# Nanobody mutations against a DUF1320 protein

The target is a DUF1320 domain-containing protein from Pseudomonadota. Its binding site is largely helical, with adjoining loops, and mixes acidic side chains with nonpolar patches.

Target sequence: MPYATYADLIDAHDEQYIIQLSDDNKDGIADPAVIAKAIASADADINARISNRFAVPLNPVPALATSLSSLLAIGILYSRRGMDKPDAVKEDVKAAHALLDRIGEGKANWGEASSPTADSTSLDVRMTSQTRVFDRTSLKGF

Starting nanobody (VHH): QVQLVESGGGLVQPGRSLRLSCAASGYTISDRPLAWYRQAPGKQRELVASINSGGRTNYADSVKGRFTISRDNGKNTVYLQMNSLKPEDTAVYYCNVGLGLYWGQGTQVTVSS

Computed backbone of the complex, before any changes:
Amino acid sequence: MPYATYADLIDAHDEQYIIQLSDDNKDGIADPAVIAKAIASADADINARISNRFAVPLNPVPALATSLSSLLAIGILYSRRGMDKPDAVKEDVKAAHALLDRIGEGKANWGEASSPTADSTSLDVRMTSQTRVFDRTSLKGF
Amino acid sequence: QVQLVESGGGLVQPGRSLRLSCAASGYTISDRPLAWYRQAPGKQRELVASINSGGRTNYADSVKGRFTISRDNGKNTVYLQMNSLKPEDTAVYYCNVGLGLYWGQGTQVTVSS
């Protein structure tokens, strides 16, 4: 079960470039098999980084996992063509890997159902709103 | 290192307009997806508007035709123009860059008669 779809990729990145990076048969359309393989490779990368703490594949798929799969898949599409990644893609792939490593180490979470309290705004804000009481509930406190 | 600073929020009467700004530093917004989210008291954070690296936009149904997301790459700033404001638009508005990688601190918008 993929974490992302083609629609998620084009919501993130210019479709013209996605087509350019994936149109192996030159019909002006992103090749579905190329796209599916890039997403599957992105999902495998995510799973490898988190599998010591989470059952993989993730179910339900967290929104952050969809976003990170999309970023990683876009990076994979550039790499398959041997093209230099734009600096933006390179930087965001690196940040995505760092966040996934933190999630796999228990230093960050998927952000599901967590919201900042009023006026909270950092990447780690959702994490800091959790208390020891929440941890007891998560451990089934018995 | 990466900072996103929202501004432009405030208290306004229904039917009025506000323009939110989110200035980025340490992170270039060109070629990146940008979004505005909002969170009302007691509700989950929801997507309001997004713009991808190529300029394609998406809007929540509740704001279509009233809100417009835009970017100024030269100022490294993303905007949300909010017209015809309603009390149900009252929320803290957050800018987001990198599909959840970076978030601003939030700016309060209150629409009250």

Numbering is sequential along each chain, not by an antibody scheme. All structures and effects on binding here are computed predictions, not measurements. Mutations are always in the binder, and each mutant is built on and compared with the template, the best design so far.

## 1. Asn52→Ser

Asn52→Ser seems, in the prediction, to hurt binding badly. In the template, this CDR2 asparagine hydrogen-bonds to the backbone of target Ile10 and rests against target Asp11 and Ala12. The mutant has no reliable placement. Serine is also polar, but may be too short to make the same bond.

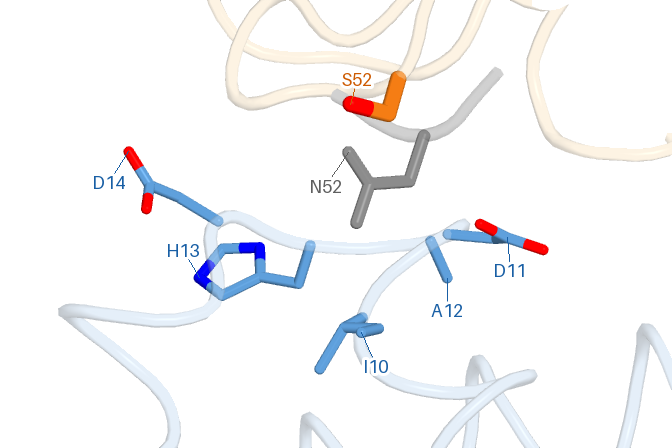
Asn52→Ser beside target residues Ile10 to Asp14, with the old side chain gray, the new one orange and the target's residues blue. The close-ups each come from a single predicted structure, whose polar contacts are dashed; a bond that most other predictions lack is treated as absent in the text.

## 2. Asn52→Met

With Asn52→Met, the binder is predicted to fall far short of the template. No convincing complex emerges. Methionine has ample reach but no amide to offer the backbone of target Ile10, so filling the space appears insufficient.

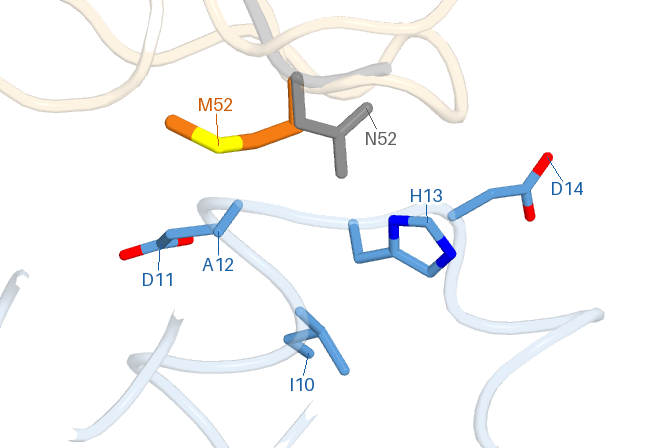
Asn52→Met laid onto the template's pose, beside target residues Ile10 to Asp14.

## 3. Arg56→Tyr

The computed outcome for Arg56→Tyr is a large loss. Arg56, in CDR2, forms a salt bridge with target Asp11 and lies against target Ile10. Tyrosine replaces a flexible cation with a rigid, neutral ring. The mutant's position is uncertain, leaving open whether the lost charge or the ring's shape is responsible.

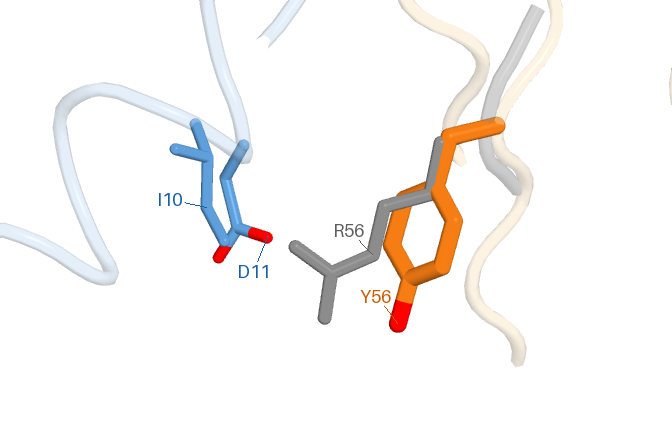
Arg56→Tyr laid onto the template's pose, near target Ile10 and Asp11.

## 4. Asn52→Thr

We estimate that Asn52→Thr greatly diminishes binding. Again, no dependable pose results. Threonine is close to asparagine in size, but branches earlier and carries a hydroxyl. Together with serine and methionine, it suggests that the target backbone around Ile10 suits the amide's particular geometry.

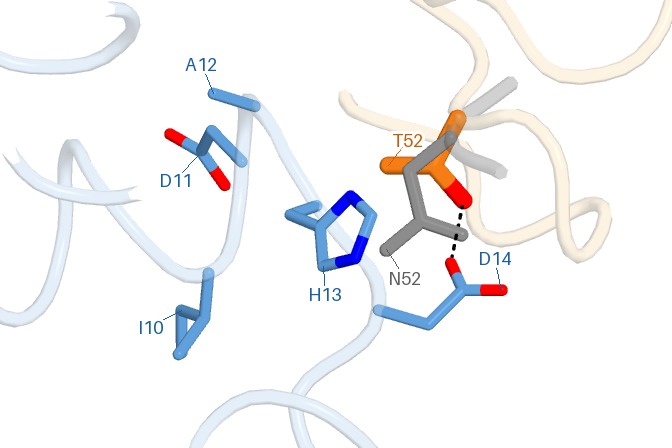
Asn52→Thr beside target residues Ile10 to Asp14.

## 5. Asn58→Lys

Asn58→Lys appears to help predicted binding. At this CDR2 position, a hydrogen bond to target Asp11 becomes a salt bridge. The pose shifts, and binder Arg56 stops packing against target Ile10. Pairing a flexible cation with the carboxylate plausibly outweighs that loss. This mutant becomes the template.

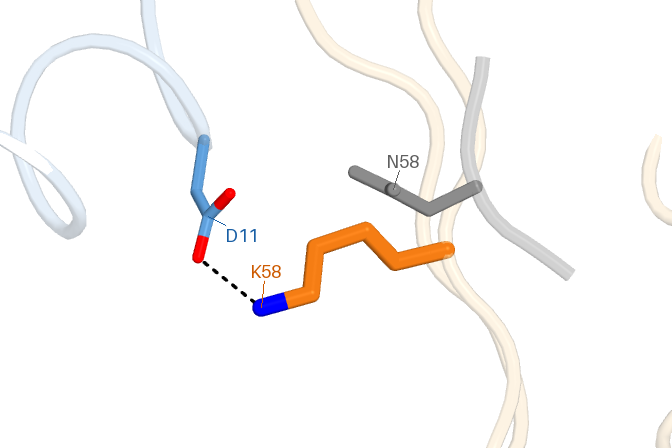
Asn58→Lys with target Asp11.

## 6. Asn52→Gly + Leu99→Arg

The binder carrying Asn52→Gly + Leu99→Arg is expected to underperform the template by a wide margin. In the current template, Asn52 bonds to the backbones of target Ile10 and His13, whereas glycine only grazes target Asp11 and Ala12. In CDR3, binder Leu99 sits against target Ala12 and Leu71. Arginine keeps Ala12 but exchanges Leu71 for Ser67.

The binder moves, its Ser53 gaining a hydrogen bond to the backbone of target Ala12 and its Arg56 returning to target Ile10. The missing amide and a charge on a nonpolar patch could both be costly, but their effects cannot be separated.

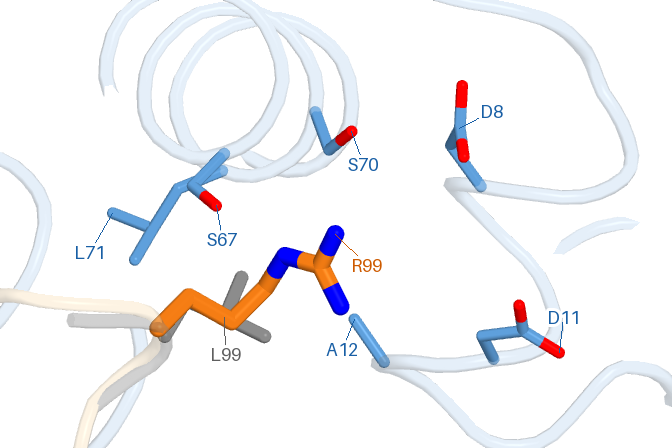
Leu99→Arg near target Ala12, Ser67, Ser70 and Leu71.

## 7. Arg32→Pro

For Arg32→Pro, the predicted result is a heavy loss. This CDR1 arginine forms salt bridges with target Glu91 and Asp92, hydrogen-bonds to the backbone of target Ala88, and packs against Ala88 and Asp92. Proline offers neither the charge nor the reach, and it constrains the loop. The mutant cannot be placed with confidence, consistent with the removal of an anchor.

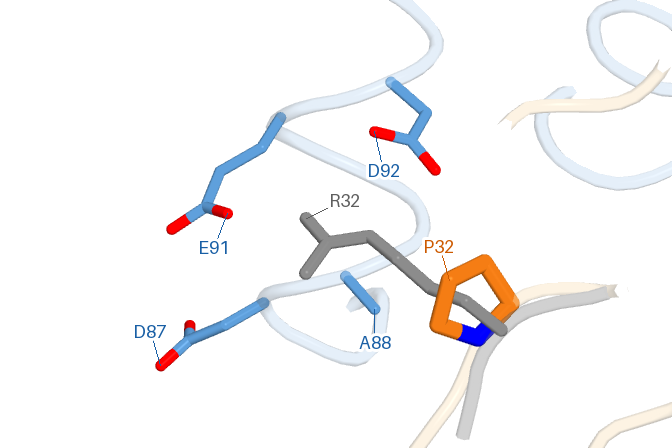
Arg32→Pro laid onto the template's pose, near target Ala88, Glu91 and Asp92.

## 8. Gly54→Lys

Our calculations indicate that Gly54→Lys weakens binding. The CDR2 glycine hardly meets target Asp14, while lysine packs against it and forms a salt bridge. However, the pose changes. Binder Asn52 loses its packing on target Ala12 and its bond to the backbone of target His13, and binder Ser53 loses its backbone-to-backbone bond with Ala12. The new ion pair apparently does not repay the disturbance to its neighbours.

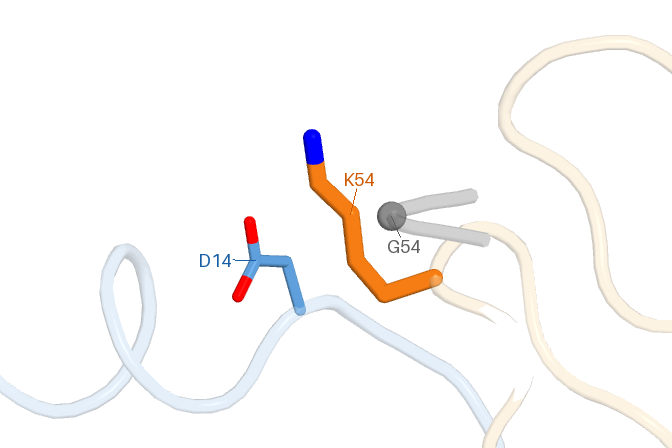
Gly54→Lys with target Asp14.

## 9. Arg32→Gly + Ser53→Arg

Arg32→Gly + Ser53→Arg looks very harmful to modelled binding. Glycine removes the side chain that pairs with target Glu91 and Asp92. Arginine at 53 replaces a small CDR2 residue that hydrogen-bonds to target His13 and to the backbones of target Ala12 and Asp14. No trustworthy pose remains, and either mutation could be responsible.

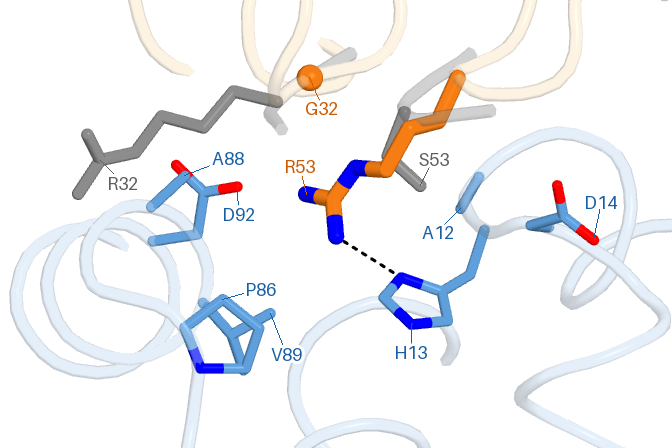
Arg32→Gly + Ser53→Arg near target Ala12, His13, Asp14, Ala88 and Asp92.

## 10. Pro33→Ser + Lys58→Thr

With Pro33→Ser + Lys58→Thr, the binder is predicted to trail the template. Serine preserves the CDR1 proline's contact with target Ala12, but threonine gives up the salt bridge and only brushes target Asp11. In the shifted pose, binder Arg56 regains target Ile10 and binder Ser53 loses its backbone bond to Ala12. The missing charge is a plausible cause, though serine may contribute.

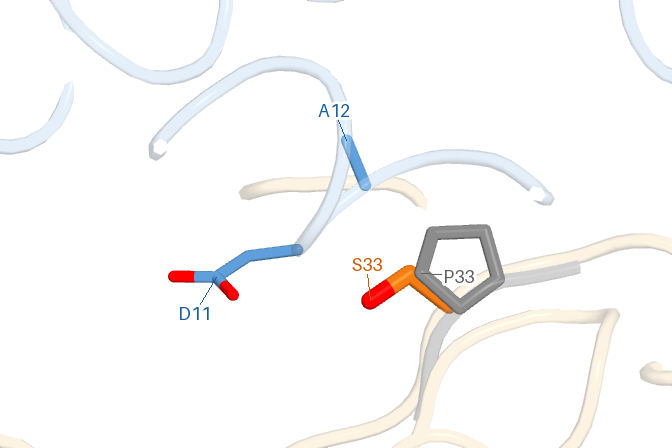
Pro33→Ser near target Asp11 and Ala12.

## 11. Arg32→Asn + Leu101→Ile

Against the template, Arg32→Asn + Leu101→Ile is a large computed loss. Asparagine cannot form arginine's salt bridges with target Glu91 and Asp92. Isoleucine reshapes a CDR3 side chain that lies against target Leu71, Asp92 and Ala95. The complex is too uncertain to read new contacts, and the pairing leaves each mutation's share unknown.

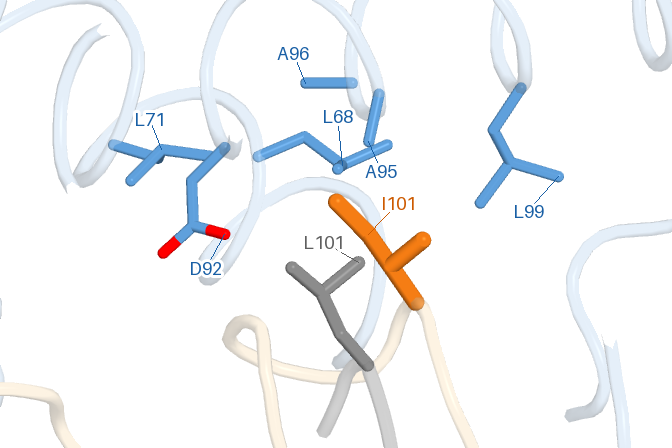
Leu101→Ile near target Leu68, Leu71, Asp92, Ala95 and Ala96.

## 12. Lys58→Glu

We estimate that Lys58→Glu sharply reduces binding. It puts a negative charge where lysine pairs with target Asp11, and no credible pose is found. Repulsion is the likely reason, which fits the predicted order at this position: lysine, then neutral asparagine, then glutamate.

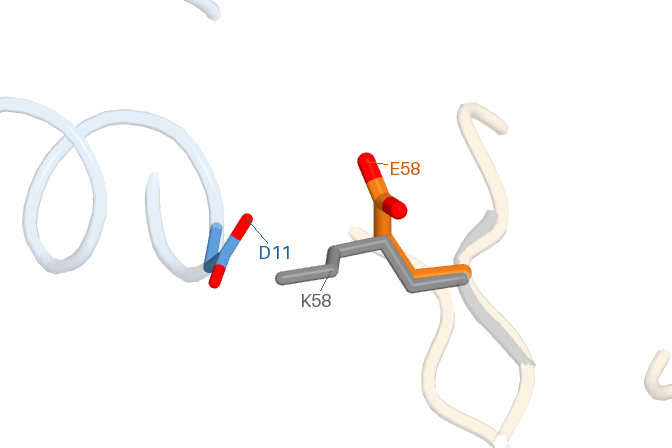
Lys58→Glu laid onto the template's pose, beside target Asp11.

## 13. Leu101→Trp

Leu101→Trp seems to damage predicted binding severely. The large ring keeps target Ala95 and reaches target Leu68, Ala96 and Leu99, but leaves Leu71 and Asp92. As the binder shifts, its Tyr27 stops packing on target Asp92, and its Asn52 packing and Ser53 backbone bond at target Ala12 disappear. The ring probably fits only by displacing the binder from contacts elsewhere.

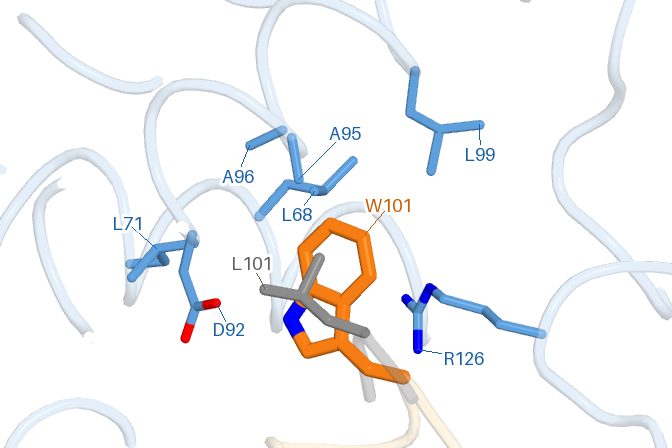
Leu101→Trp near target Leu68, Leu71, Asp92, Ala95, Ala96 and Leu99.

## 14. Tyr27→Trp + Asn52→Ser

The Tyr27→Trp + Asn52→Ser mutant is expected to perform far below the template. Tyr27, in CDR1, packs against target Asp92 and hydrogen-bonds to it, whereas tryptophan makes no lasting contact. Ser52 touches target Asp11 but lacks asparagine's bonds to the target backbone.

In the altered pose, binder Tyr102 picks up a hydrogen bond to Asp92, while binder Ser53 loses its backbone bond to target Ala12. Asn52→Ser alone is already a large predicted loss in the starting design, so tryptophan's own cost is unclear.

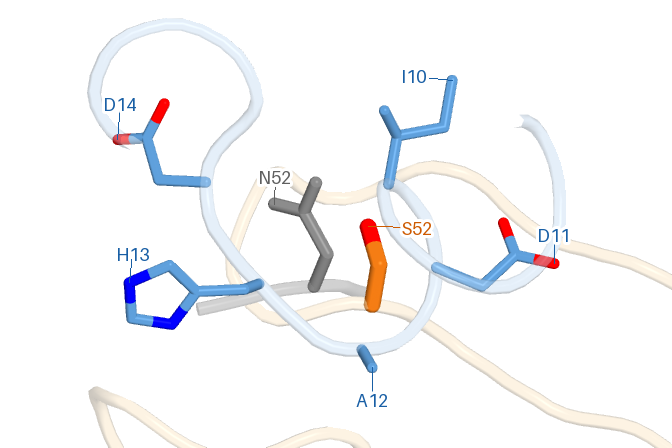
Asn52→Ser beside target residues Ile10 to Asp14.

## 15. Ser53→Arg

The modelled outcome for Ser53→Arg is a loss. Arginine still hydrogen-bonds to target His13 and now packs against it, but the bonds to the backbones of target Ala12 and Asp14 vanish. The pose moves, and binder Asn52 loses Ala12 and its bond to the His13 backbone. A small residue probably lets CDR2 lie closer to this stretch.

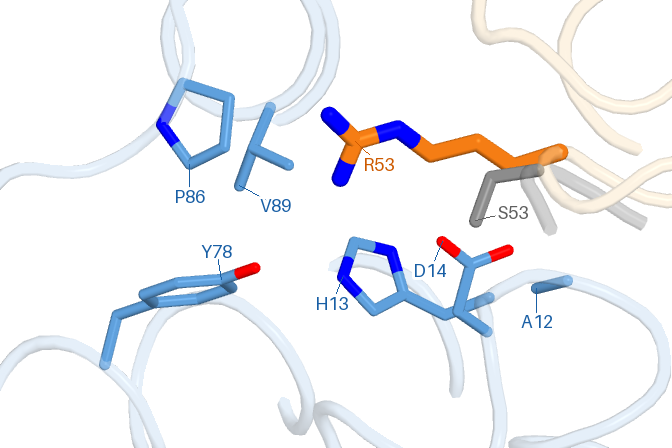
Ser53→Arg near target Ala12, His13 and Asp14.

## 16. Ser53→Arg + Leu101→Ile

Our calculations suggest that Ser53→Arg + Leu101→Ile greatly weakens binding. Arg53 only packs against target His13, with none of serine's hydrogen bonds. Ile101 keeps target Ala95 but trades Leu71 and Asp92 for Leu68 and Ala96. The binder shifts, and its Asn52 loses the bond to the His13 backbone.

The drop exceeds that for Ser53→Arg alone, so isoleucine appears to add a cost. Like tryptophan, it leaves target Leu71, suggesting that leucine's shape matters here.

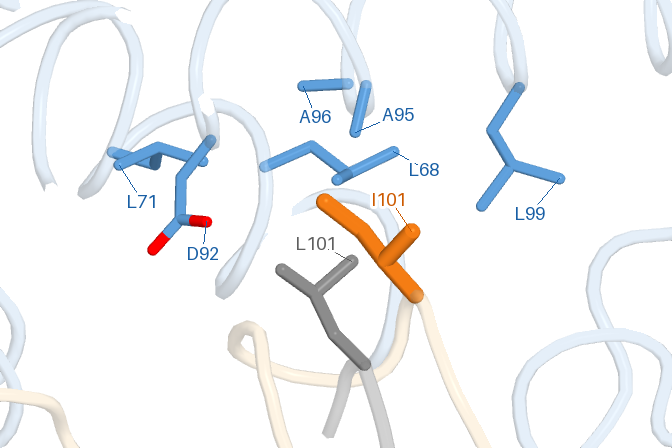
Leu101→Ile near target Leu68, Leu71, Asp92, Ala95 and Ala96.

## 17. Pro33→Tyr

Pro33→Tyr appears, by prediction, to help binding. The CDR1 proline rests on target Ala12, whereas tyrosine lies against target Asp11 in a shifted pose. The ring may cover more surface, or removing proline may let the loop settle, but the contacts alone do not explain the gain. This mutant becomes the template, retaining Lys58.

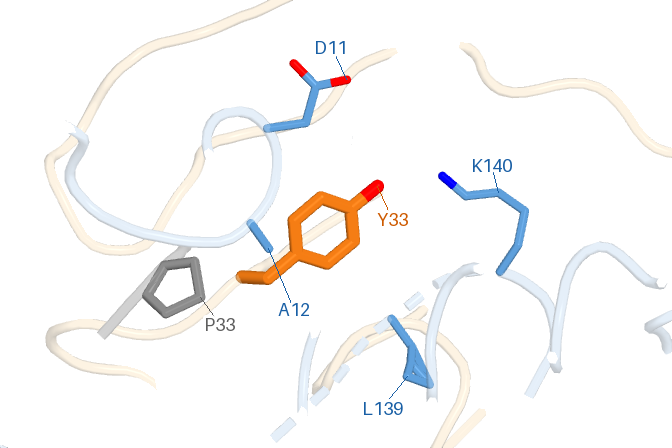
Pro33→Tyr near target Asp11 and Ala12.

## 18. Asp31→Phe + Arg56→Ala

With Asp31→Phe + Arg56→Ala, the binder is predicted to outperform the template. Asp31, in CDR1, has no persistent partner, while phenylalanine packs against target His13, Tyr17 and Pro86. Ala56 gives up the salt bridge to target Asp11 and makes no stable contact. The pose adjusts, and binder Tyr33 also reaches target Ala12.

An aromatic side chain suits this patch of rings and plausibly drives the gain, but neither mutation is tested alone. The Arg56 salt bridge is evidently dispensable here, perhaps because binder Lys58 also pairs with Asp11. Both mutations are kept.

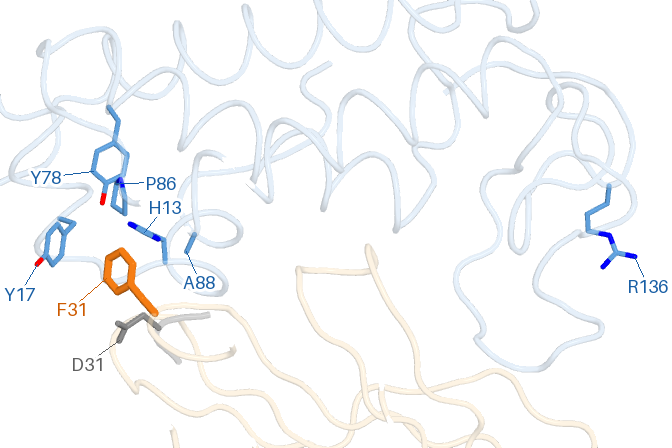
Asp31→Phe near target His13, Tyr17 and Pro86.

## The resulting design

The best design overall carries Asp31→Phe + Pro33→Tyr + Arg56→Ala + Asn58→Lys. It is predicted to bind far better than the starting nanobody, with a confidently modelled interface.

Final sequence: QVQLVESGGGLVQPGRSLRLSCAASGYTISFRYLAWYRQAPGKQRELVASINSGGATKYADSVKGRFTISRDNGKNTVYLQMNSLKPEDTAVYYCNVGLGLYWGQGTQVTVSS

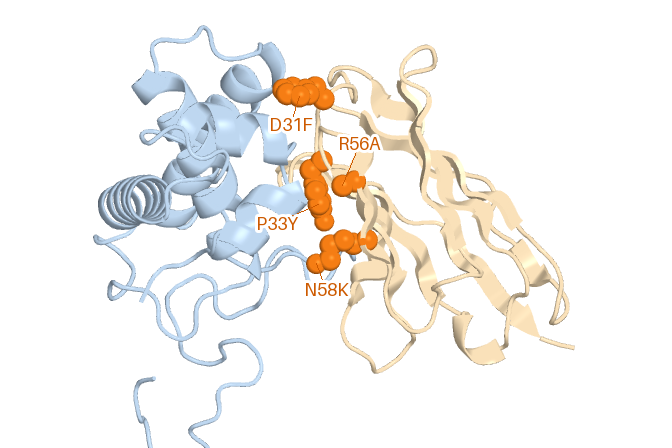
The whole final complex, with the target pale blue, the binder pale orange and the side chains that differ from the start as orange spheres.

## What this target wants

The predictions favor positive charge at specific acidic sites: binder Arg32 at target Glu91 and Asp92, and binder Lys58 at target Asp11. Along target Ile10 to Asp14, they favor compact hydrogen-bonding residues, namely the amide of binder Asn52 and a small Ser53, with glycine beside them at 54.

Around these polar contacts, the favored design places rings in CDR1: Phe31 on target His13, Tyr17 and Pro86, and Tyr33 on target Asp11 and Ala12. Its Tyr27 bonds to target Asp92, and its CDR3 leucines, 99 and 101, both meet target Leu71. Support for positions 27, 31 and 99 comes only from paired mutations.

The predictions argue against replacing binder Asn52 or Arg32, placing an acid at 58 or tyrosine at 56, putting long cations at 53 or 54, and enlarging or rebranching Leu101. They tend to disfavor a new contact when it costs CDR2 its hydrogen bonds to the target backbone.